Substitutions in a 75-residue minibinder against a bacterial peptidoglycan binding-like domain-containing protein

Target sequence: MKEDGLAGEVTRAKLNNAYNTRSSAKVNNSWVARLQAACNAQGFSNQTVDGIAGKNTLAGCPTCRIGARGDITKLIQERLNNLGYDCGSVDGIFGGKTETAVKACQEAHELQADGVVGQNTWRVLLGL

Starting binder: SELSPEEQKLFKQAEKIEAEYYDAMKAAADSGDEKAIEAVTRAMFKRVKAVLKDSKKLRKEFVRYMGGVGKEYLQ

Modelled complex:
């Protein structure tokens, strides 16, 4: 089930154990392929670039926090903007706006809102 | 692998140093100045290296904690 900013729903979401895939936007196969390629290129993985997010894609995603920069940061920003968590411009520099967007995403998915894109946050971004 | 209690104490000291640089790093990142970001990174990692100098394991673990940022300063 997805919502795009309009919620207004005050009722708590229905209990579903399917990994709380409340993320509203579909994961774009093109976006996943770009992420896989970027993770390979930066030495975090050596995976097939097939646009299919699975365990290997998740394991290949690095931790990202304030001060990170590069193509993976751009991809995080693109995905957060697409999900409705405004990062501002997609400049590939993990600054305060990106951190705030990560915290909002984390809160919406009942994660610790530390502003750090770790494995649990990557699962959300990957739609897993 | 898991960290011993002593390793955990040292790693927490490194995390604390990173936290001390949070404002400087955020300001550098918000400015979009990559040289400023690198300068803050270098300053922070110089202090982290001093804390973790006797443990390659902890230095590698801290680079992982930082997502690869600063690898060139710790190895």
């Amino acid at each position: 089930m997805k919502e795009d900013g309009l919620a207004g729903e005050v009722t708590r979401a229905k209990l579903n154990n399917a990994y709380n895939t409340r993320s509203s936007a579909k994961v774009n196969n093109s976006w996943v392929a770009r992420l896989q390629a970027a993770c390979n290129a930066q030495g975090f993985s050596n995976q097939t670039v097939d646009g299919i997010a699975g365990k290997n894609t998740l394991a290949g995603c690095p931790t990202c926090r304030i001060g990170a920069r590069g193509d993976i940061t751009k991809l995080i920003q693109e995905r957060l903007n697409n999900l409705g968590y405004d990062c501002g411009s997609v400049d590939g520099i993990f600054g305060g706006k990106t951190e705030t967007a990560v915290k909002a995403c984390q809160e919406a998915h009942e994660l610790q809102a530390d502003g750090v894109v770790g494995q649990n946050t990557w699962r959300v971004l990957l739609g897993l | 692998s898991e960290l011993s209690p002593e390793e955990q104490k040292l790693f927490k000291q490194a995390e604390k140093i990173e936290a001390e640089y949070y404002d400087a790093m955020k300001a550098a990142a918000d400015s979009g100045d990559e040289k400023a970001i690198e300068a803050v990174t270098r300053a922070m990692f110089k202090r982290v290296k001093a804390v973790l100098k006797d443990s390659k394991k902890l230095r590698k673990e801290f680079v992982r904690y930082m997502g690869g940022v600063g690898k060139e300063y710790l190895q």

All structures and binding outcomes here were computed, and none was measured.

Candidate 1. The predicted verdict on E18A+D30S was greatly reduced binding relative to the starting design, the initial incumbent. In the binder's first helix, E18 had only grazed target R65, while D30 had hydrogen-bonded to the backbone of target G96. Serine may have been too short to keep that bond, but the candidate had no reliable pose in which to check.

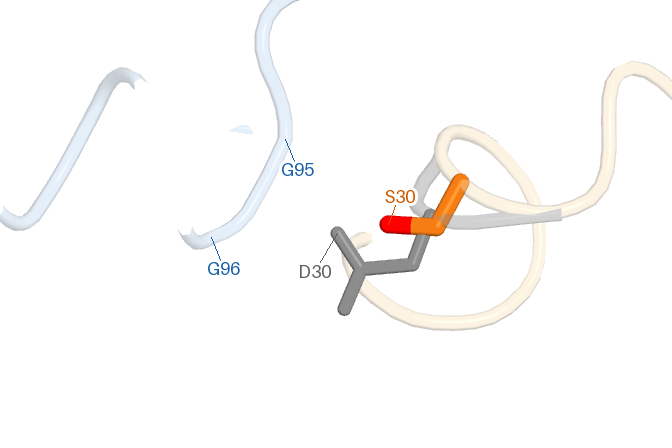
D30S near target G95 and G96, overlaid on the incumbent's pose, with the old side chain gray, the new one orange and target residues blue. The close-ups each come from a single predicted structure, whose polar contacts are dashed; the text counts only contacts that most of the models share.

Candidate 2. M25L+A29H was predicted to weaken affinity severely. Binder M25 had rested against target I66 and G67, and A29, one helical turn along, had lightly touched target G67 and I93–G95. Branched leucine may have fitted this loop surface less well than flexible methionine, or histidine may have been too polar. No dependable complex emerged to distinguish these possibilities.

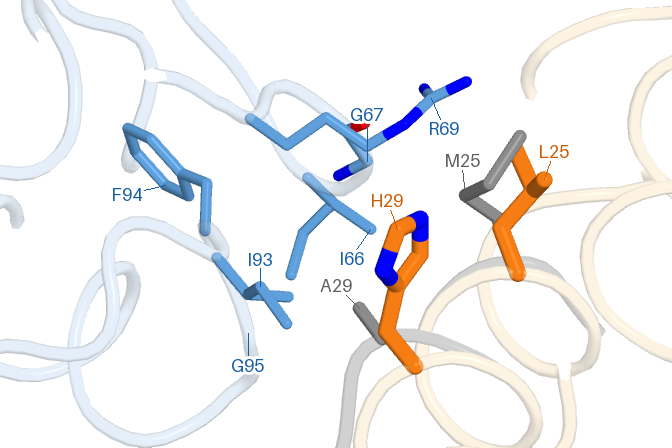
M25L and A29H overlaid on the incumbent's pose, with target I66, G67, R69 and I93–G95.

Candidate 3. Swapping in A29S+Y65F+V69I gave a much weaker predicted binder. Binder Y65, in the third helix, had packed against target R65 and bonded to it through its own backbone, while V69, in the following loop, had brushed target A68. Phenylalanine kept the ring and backbone, and the other substitutions were small, so the old contacts did not explain why the pose became uncertain.

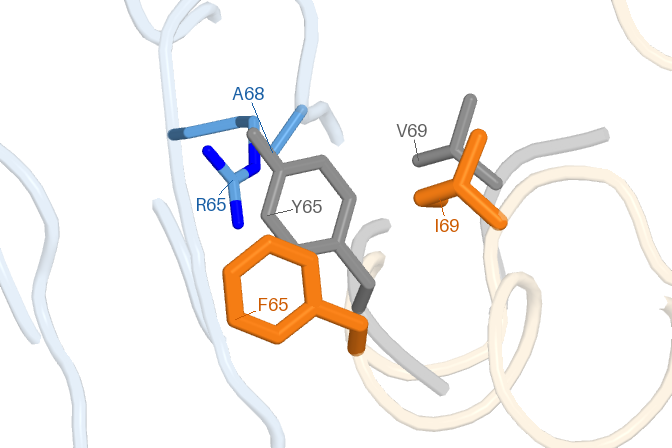
Y65F and V69I overlaid on the incumbent's pose, with target R65 and A68.

Candidate 4. After E18L+A29M, computed affinity was far lower. Both binder positions had been at the margin of contact, 18 by target R65 and 29 by target I93–G95. Larger hydrophobic surfaces can fill such gaps, but this pair yielded no credible docking arrangement, and the cause remained unclear.

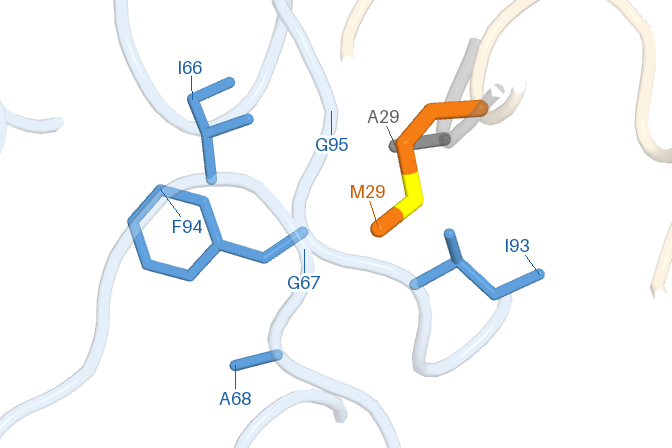
A29M overlaid on the incumbent's pose, with target I66–A68 and I93–G95.

Candidate 5. D30W+M66L against the incumbent came out heavily in the incumbent's favor for predicted binding. Tryptophan removed the carboxylate that had bonded to the target G96 backbone, and leucine replaced a third-helix methionine that had lain against target R65. Either disturbance could have accounted for the lack of a trustworthy pose.

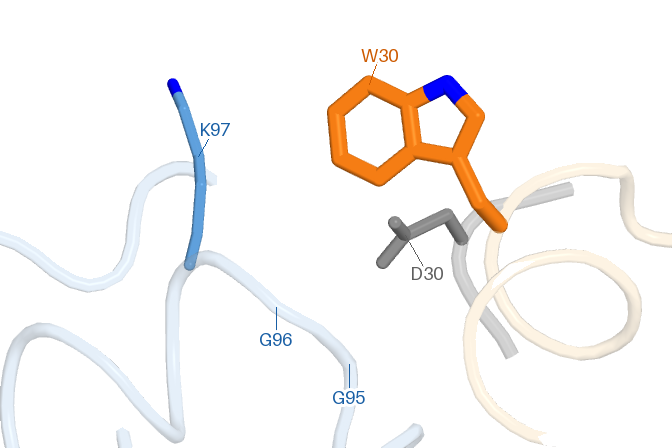
D30W overlaid on the incumbent's pose, with target G95, G96 and K97.

Candidate 6. With K26Q+A29M+E34Q, affinity was expected to fall sharply. Binder K26 had packed against target I66 and G96, whereas E34, in the second helix, had made no lasting contact. Glutamine shortened the side chain at 26 and removed its charge. The placement was uncertain, and A29M, shared with candidate 4, was also a possible cause.

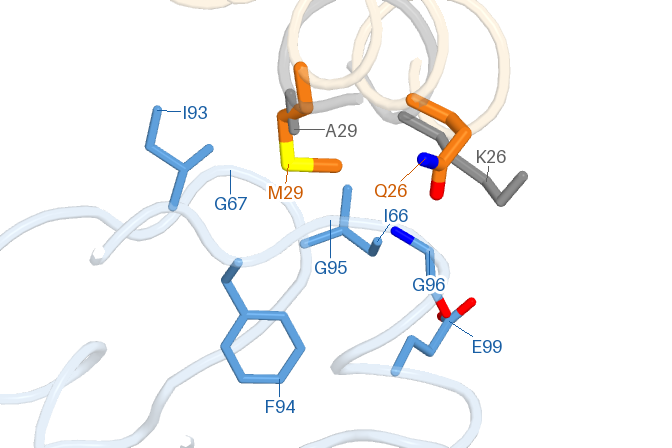
K26Q and A29M overlaid on the incumbent's pose, with target I66, G67, I93–G96 and E99.

Candidate 7. The computed verdict on M25Q+A29I+E34K was much poorer binding. Glutamine put a polar amide where binder M25 had covered target I66 and G67, plausibly a poor match for that hydrophobic patch. Isoleucine added branching beside the helix backbone at 29, and E34K reversed a charge outside the interface. No pose was firm enough to assign responsibility.

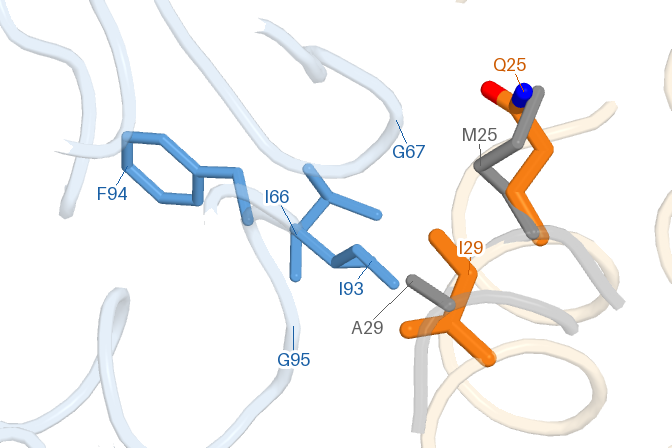
M25Q and A29I with target I66, G67 and I93–G95.

Candidate 8. Y22N+Y65R+M66Q markedly weakened predicted affinity, leaving no convincing complex. Binder Y22, in the first helix, had both packed against and hydrogen-bonded to target E99, a reach that asparagine probably could not match. The other substitutions replaced the binder's packing surface around target R65 with polar groups, including a potentially repulsive positive charge.

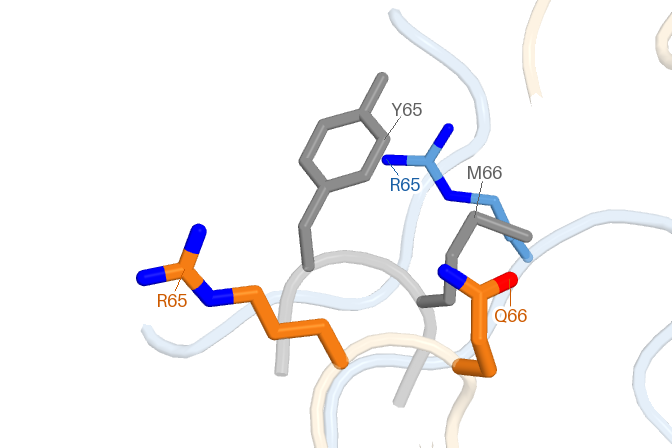
Binder Y65R and M66Q with target R65.

Candidate 9. Introducing A29H+D30L produced a far weaker binder in the prediction. Leucine could not reproduce the hydrogen bond from binder D30 to target G96, and histidine put a polar ring beside target I93–G95. Both were plausible liabilities, although the modelled placement was too doubtful to confirm either.

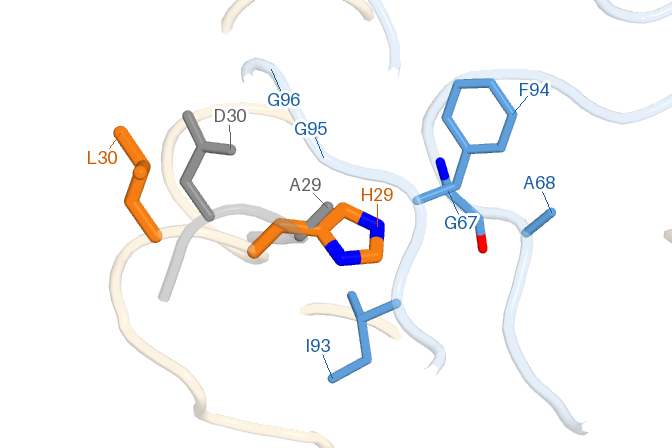
A29H and D30L overlaid on the incumbent's pose, with target G67, A68 and I93–G96.

Candidate 10. After E18D+K26M, predicted affinity was much lower. Binder D18 still grazed target R65, M26 retained the packing against target I66 and G96, and binder Y65 even gained a hydrogen bond to target R65. These contacts did not explain the decline, though removing a positive charge near target E99 might have contributed.

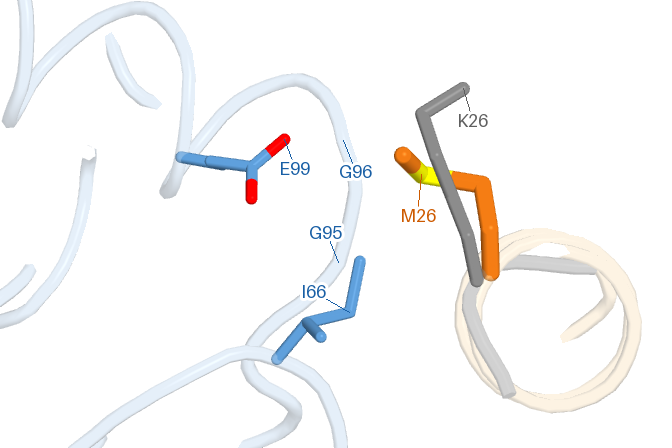
K26M with target I66, G95, G96 and E99.

Candidate 11. Between K26V+D30Y and the incumbent, computed binding favored the incumbent by a wide margin. Valine lacked the long chain that binder K26 had laid against target I66 and G96, and tyrosine replaced the compact hydrogen-bond acceptor at 30. As with every earlier replacement of D30, no secure pose resulted, although that position was never changed alone.

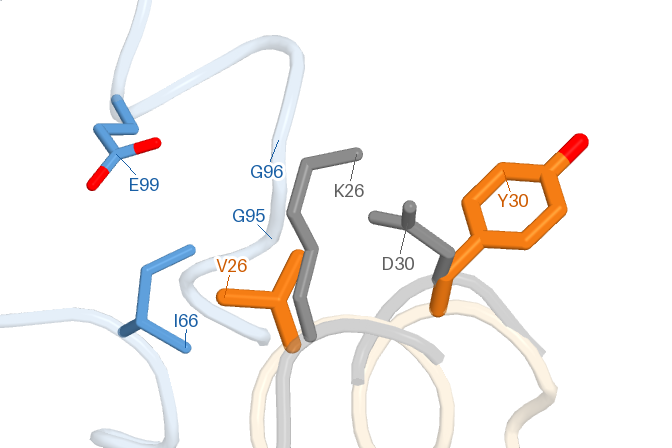
K26V and D30Y overlaid on the incumbent's pose, with target I66, G95, G96 and E99.

Candidate 12. With E18W+L58A, affinity was predicted to increase, and this candidate became the incumbent. Where glutamate had scarcely reached target R65, binder W18 packed against both R65 and I66. A broad aromatic ring suits the flat face of arginine and the hydrocarbon of isoleucine. Binder K26 also gained a salt bridge to target E99. Position 58, in the third helix, made no persistent target contact before or after, so W18 was the likelier contributor, but the two were not separated.

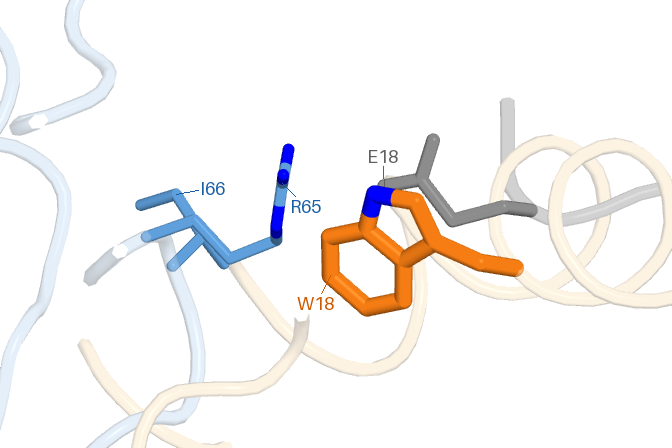
E18W with target R65 and I66.

Candidate 13. The predicted verdict on A29L+V69M+Y73L was a large loss of binding. In the new incumbent, binder A29 had skimmed target I93–G95, V69 had packed against target A68, and Y73 had no stable target contact. The two substitutions in the binder's terminal loop might have unsettled it, but without a reliable pose none of the three could be singled out.

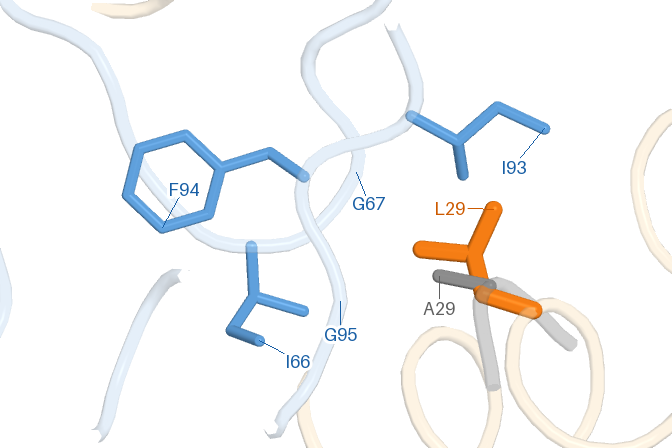
A29L overlaid on the incumbent's pose, with target I66, G67 and I93–G95.

Candidate 14. Y65K+G67I weakened modelled affinity. Binder K65 kept the backbone bond to target R65 but lost the ring's packing. Binder G67 had formed a backbone-to-backbone bond with target T63, whereas isoleucine only brushed target T63–I66 and A68. That bond moved to binder G68, suggesting that the loop had shifted to accommodate a side chain. Binder T41 and M66 gained bonds to target R69 and R65, respectively, but the binder's K26 salt bridge and V69 packing disappeared.

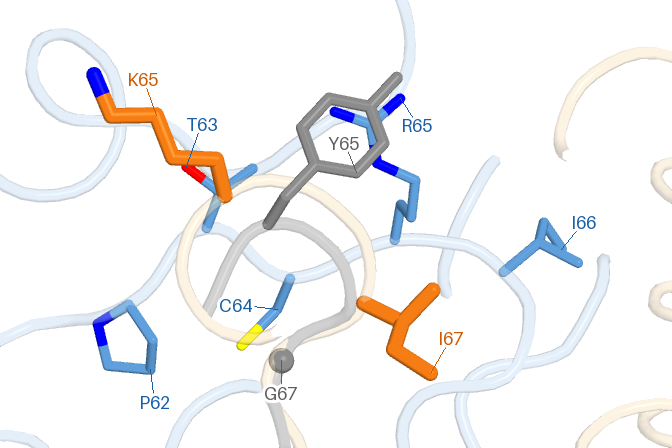
Binder Y65K and G67I with target P62–I66.

Candidate 15. Putting in A29V+I37K+K71N left a far weaker predicted binder. Binder I37, in the second helix, had packed against target R69 and I93. Lysine instead touched target G67 and bonded to its backbone, but brought a positive charge close to target R69, a likely penalty. Binder N71 lost the bond K71 had made to the target Q42 backbone, and V29 still made only glancing contact.

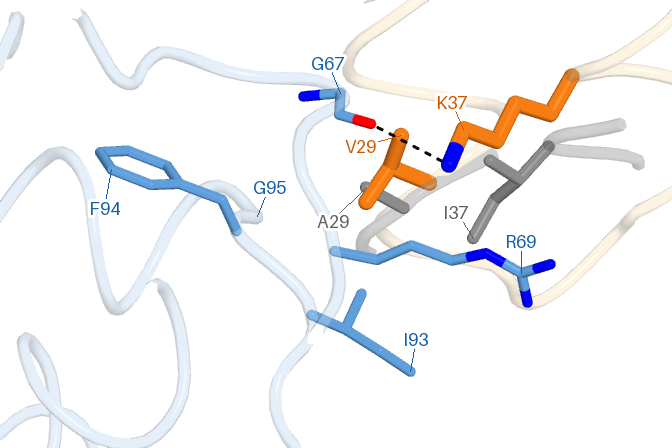
A29V and I37K with target G67, R69 and I93–G95.

Candidate 16. After E38M+Y65F, computed affinity was about the same, and the incumbent stayed. Binder F65 preserved both the packing and the backbone bond to target R65, suggesting that the tyrosine hydroxyl was dispensable. In the second helix, M38 gave up the salt bridge from E38 to target R69, and binder R64 stopped packing against target F44, with no evident net cost.

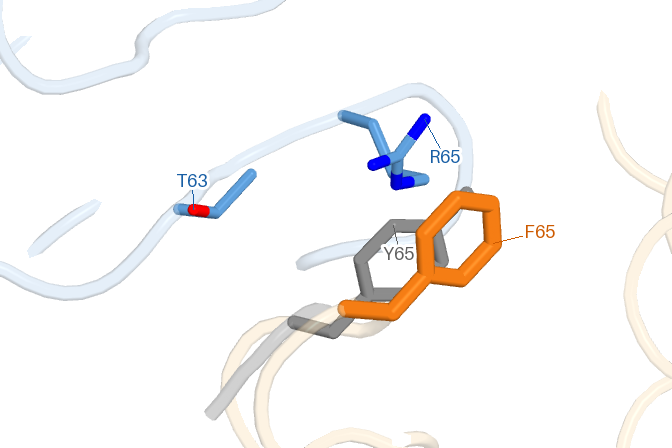
Binder Y65F with target T63 and R65.

Candidate 17. In the predicted comparison of Y22F+E38K with the incumbent, the incumbent bound better. Binder F22 still packed against target I66 but had no hydroxyl to bond to target E99. K38 lost the salt bridge to target R69 and only grazed it. Since candidate 16 had tolerated losing that bridge, the missing E99 bond or the added positive charge seemed the likelier cause.

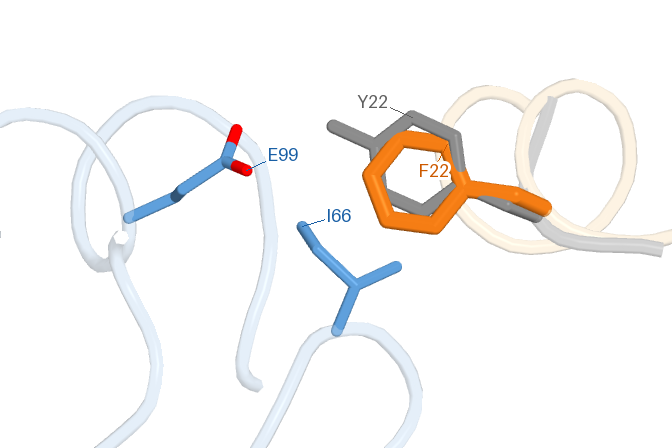
Y22F with target I66 and E99.

Candidate 18. With W18Y+Y22K+A29L, affinity was expected to rise, and this candidate replaced the incumbent. Binder Y18 kept a ring against target R65 and exchanged packing on target I66 for a hydrogen bond to its backbone. K22 still lay against target I66 and turned the hydrogen bond to target E99 into a salt bridge. L29 packed against target G67, I93 and G95, where alanine had made little contact. Elsewhere, binder T41 bonded to target R69 and V69 packed against it, M66 moved from target R65 to G67, and I37 lost its packing. No substitution was isolated, but the contrast with candidate 13 suggested that the effect of A29L depended on its companions.

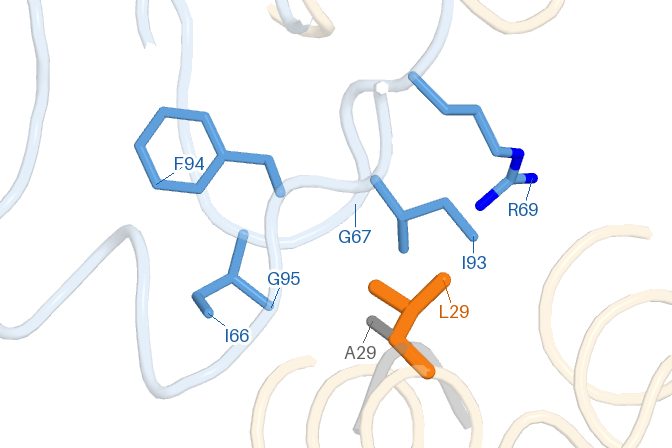
A29L with target I66, G67, R69 and I93–G95.

Candidate 18 was the best design overall. It differed from the start by E18Y+Y22K+A29L+L58A and had far better predicted binding, with a confidently modelled interface.

Final binder: SELSPEEQKLFKQAEKIYAEYKDAMKAALDSGDEKAIEAVTRAMFKRVKAVLKDSKKARKEFVRYMGGVGKEYLQ

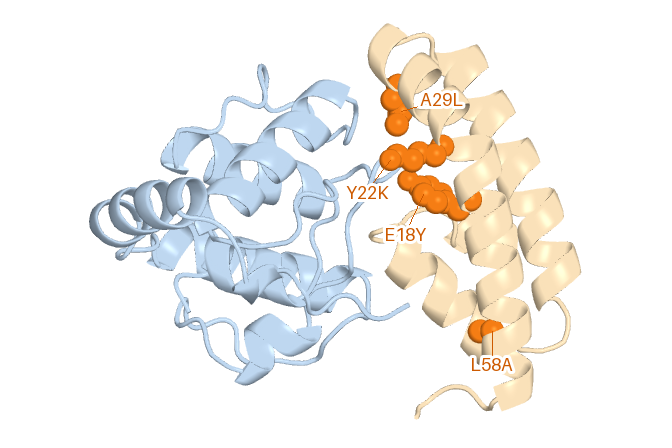
The final complex, with the target pale blue, the binder pale orange and side chains that differ from the start as orange spheres.

The predictions favored a first helix covering the target's R65–G67 loop and I93–E99 stretch. That meant an aromatic residue at binder position 18 against target R65, methionine at 25 and leucine at 29 over the isoleucines and glycines, and aspartate at 30 for the target G96 backbone. Lysines at 22 and 26 suited the site by laying their hydrocarbon against target I66 while pairing their charges with target E99.

Beyond that helix, the favored binder had T41 bonding to target R69, and R64 packing against target F44 and P62 while bonding to the A59, C61 and T63 backbones. It kept a ring at 65 against target R65, methionine at 66 against target G67, glycine at 67 for the backbone bond to target T63, valine at 69 against target A68 and R69, and lysine at 71 for the target Q42 backbone.

The predictions argued against replacing binder M25, K26, D30 or G67, removing the ring at 65, leaving position 22 unable to bond to target E99, and placing positive charges beside target R65 or R69. Each of these cautions was inferred from candidates carrying several substitutions at once.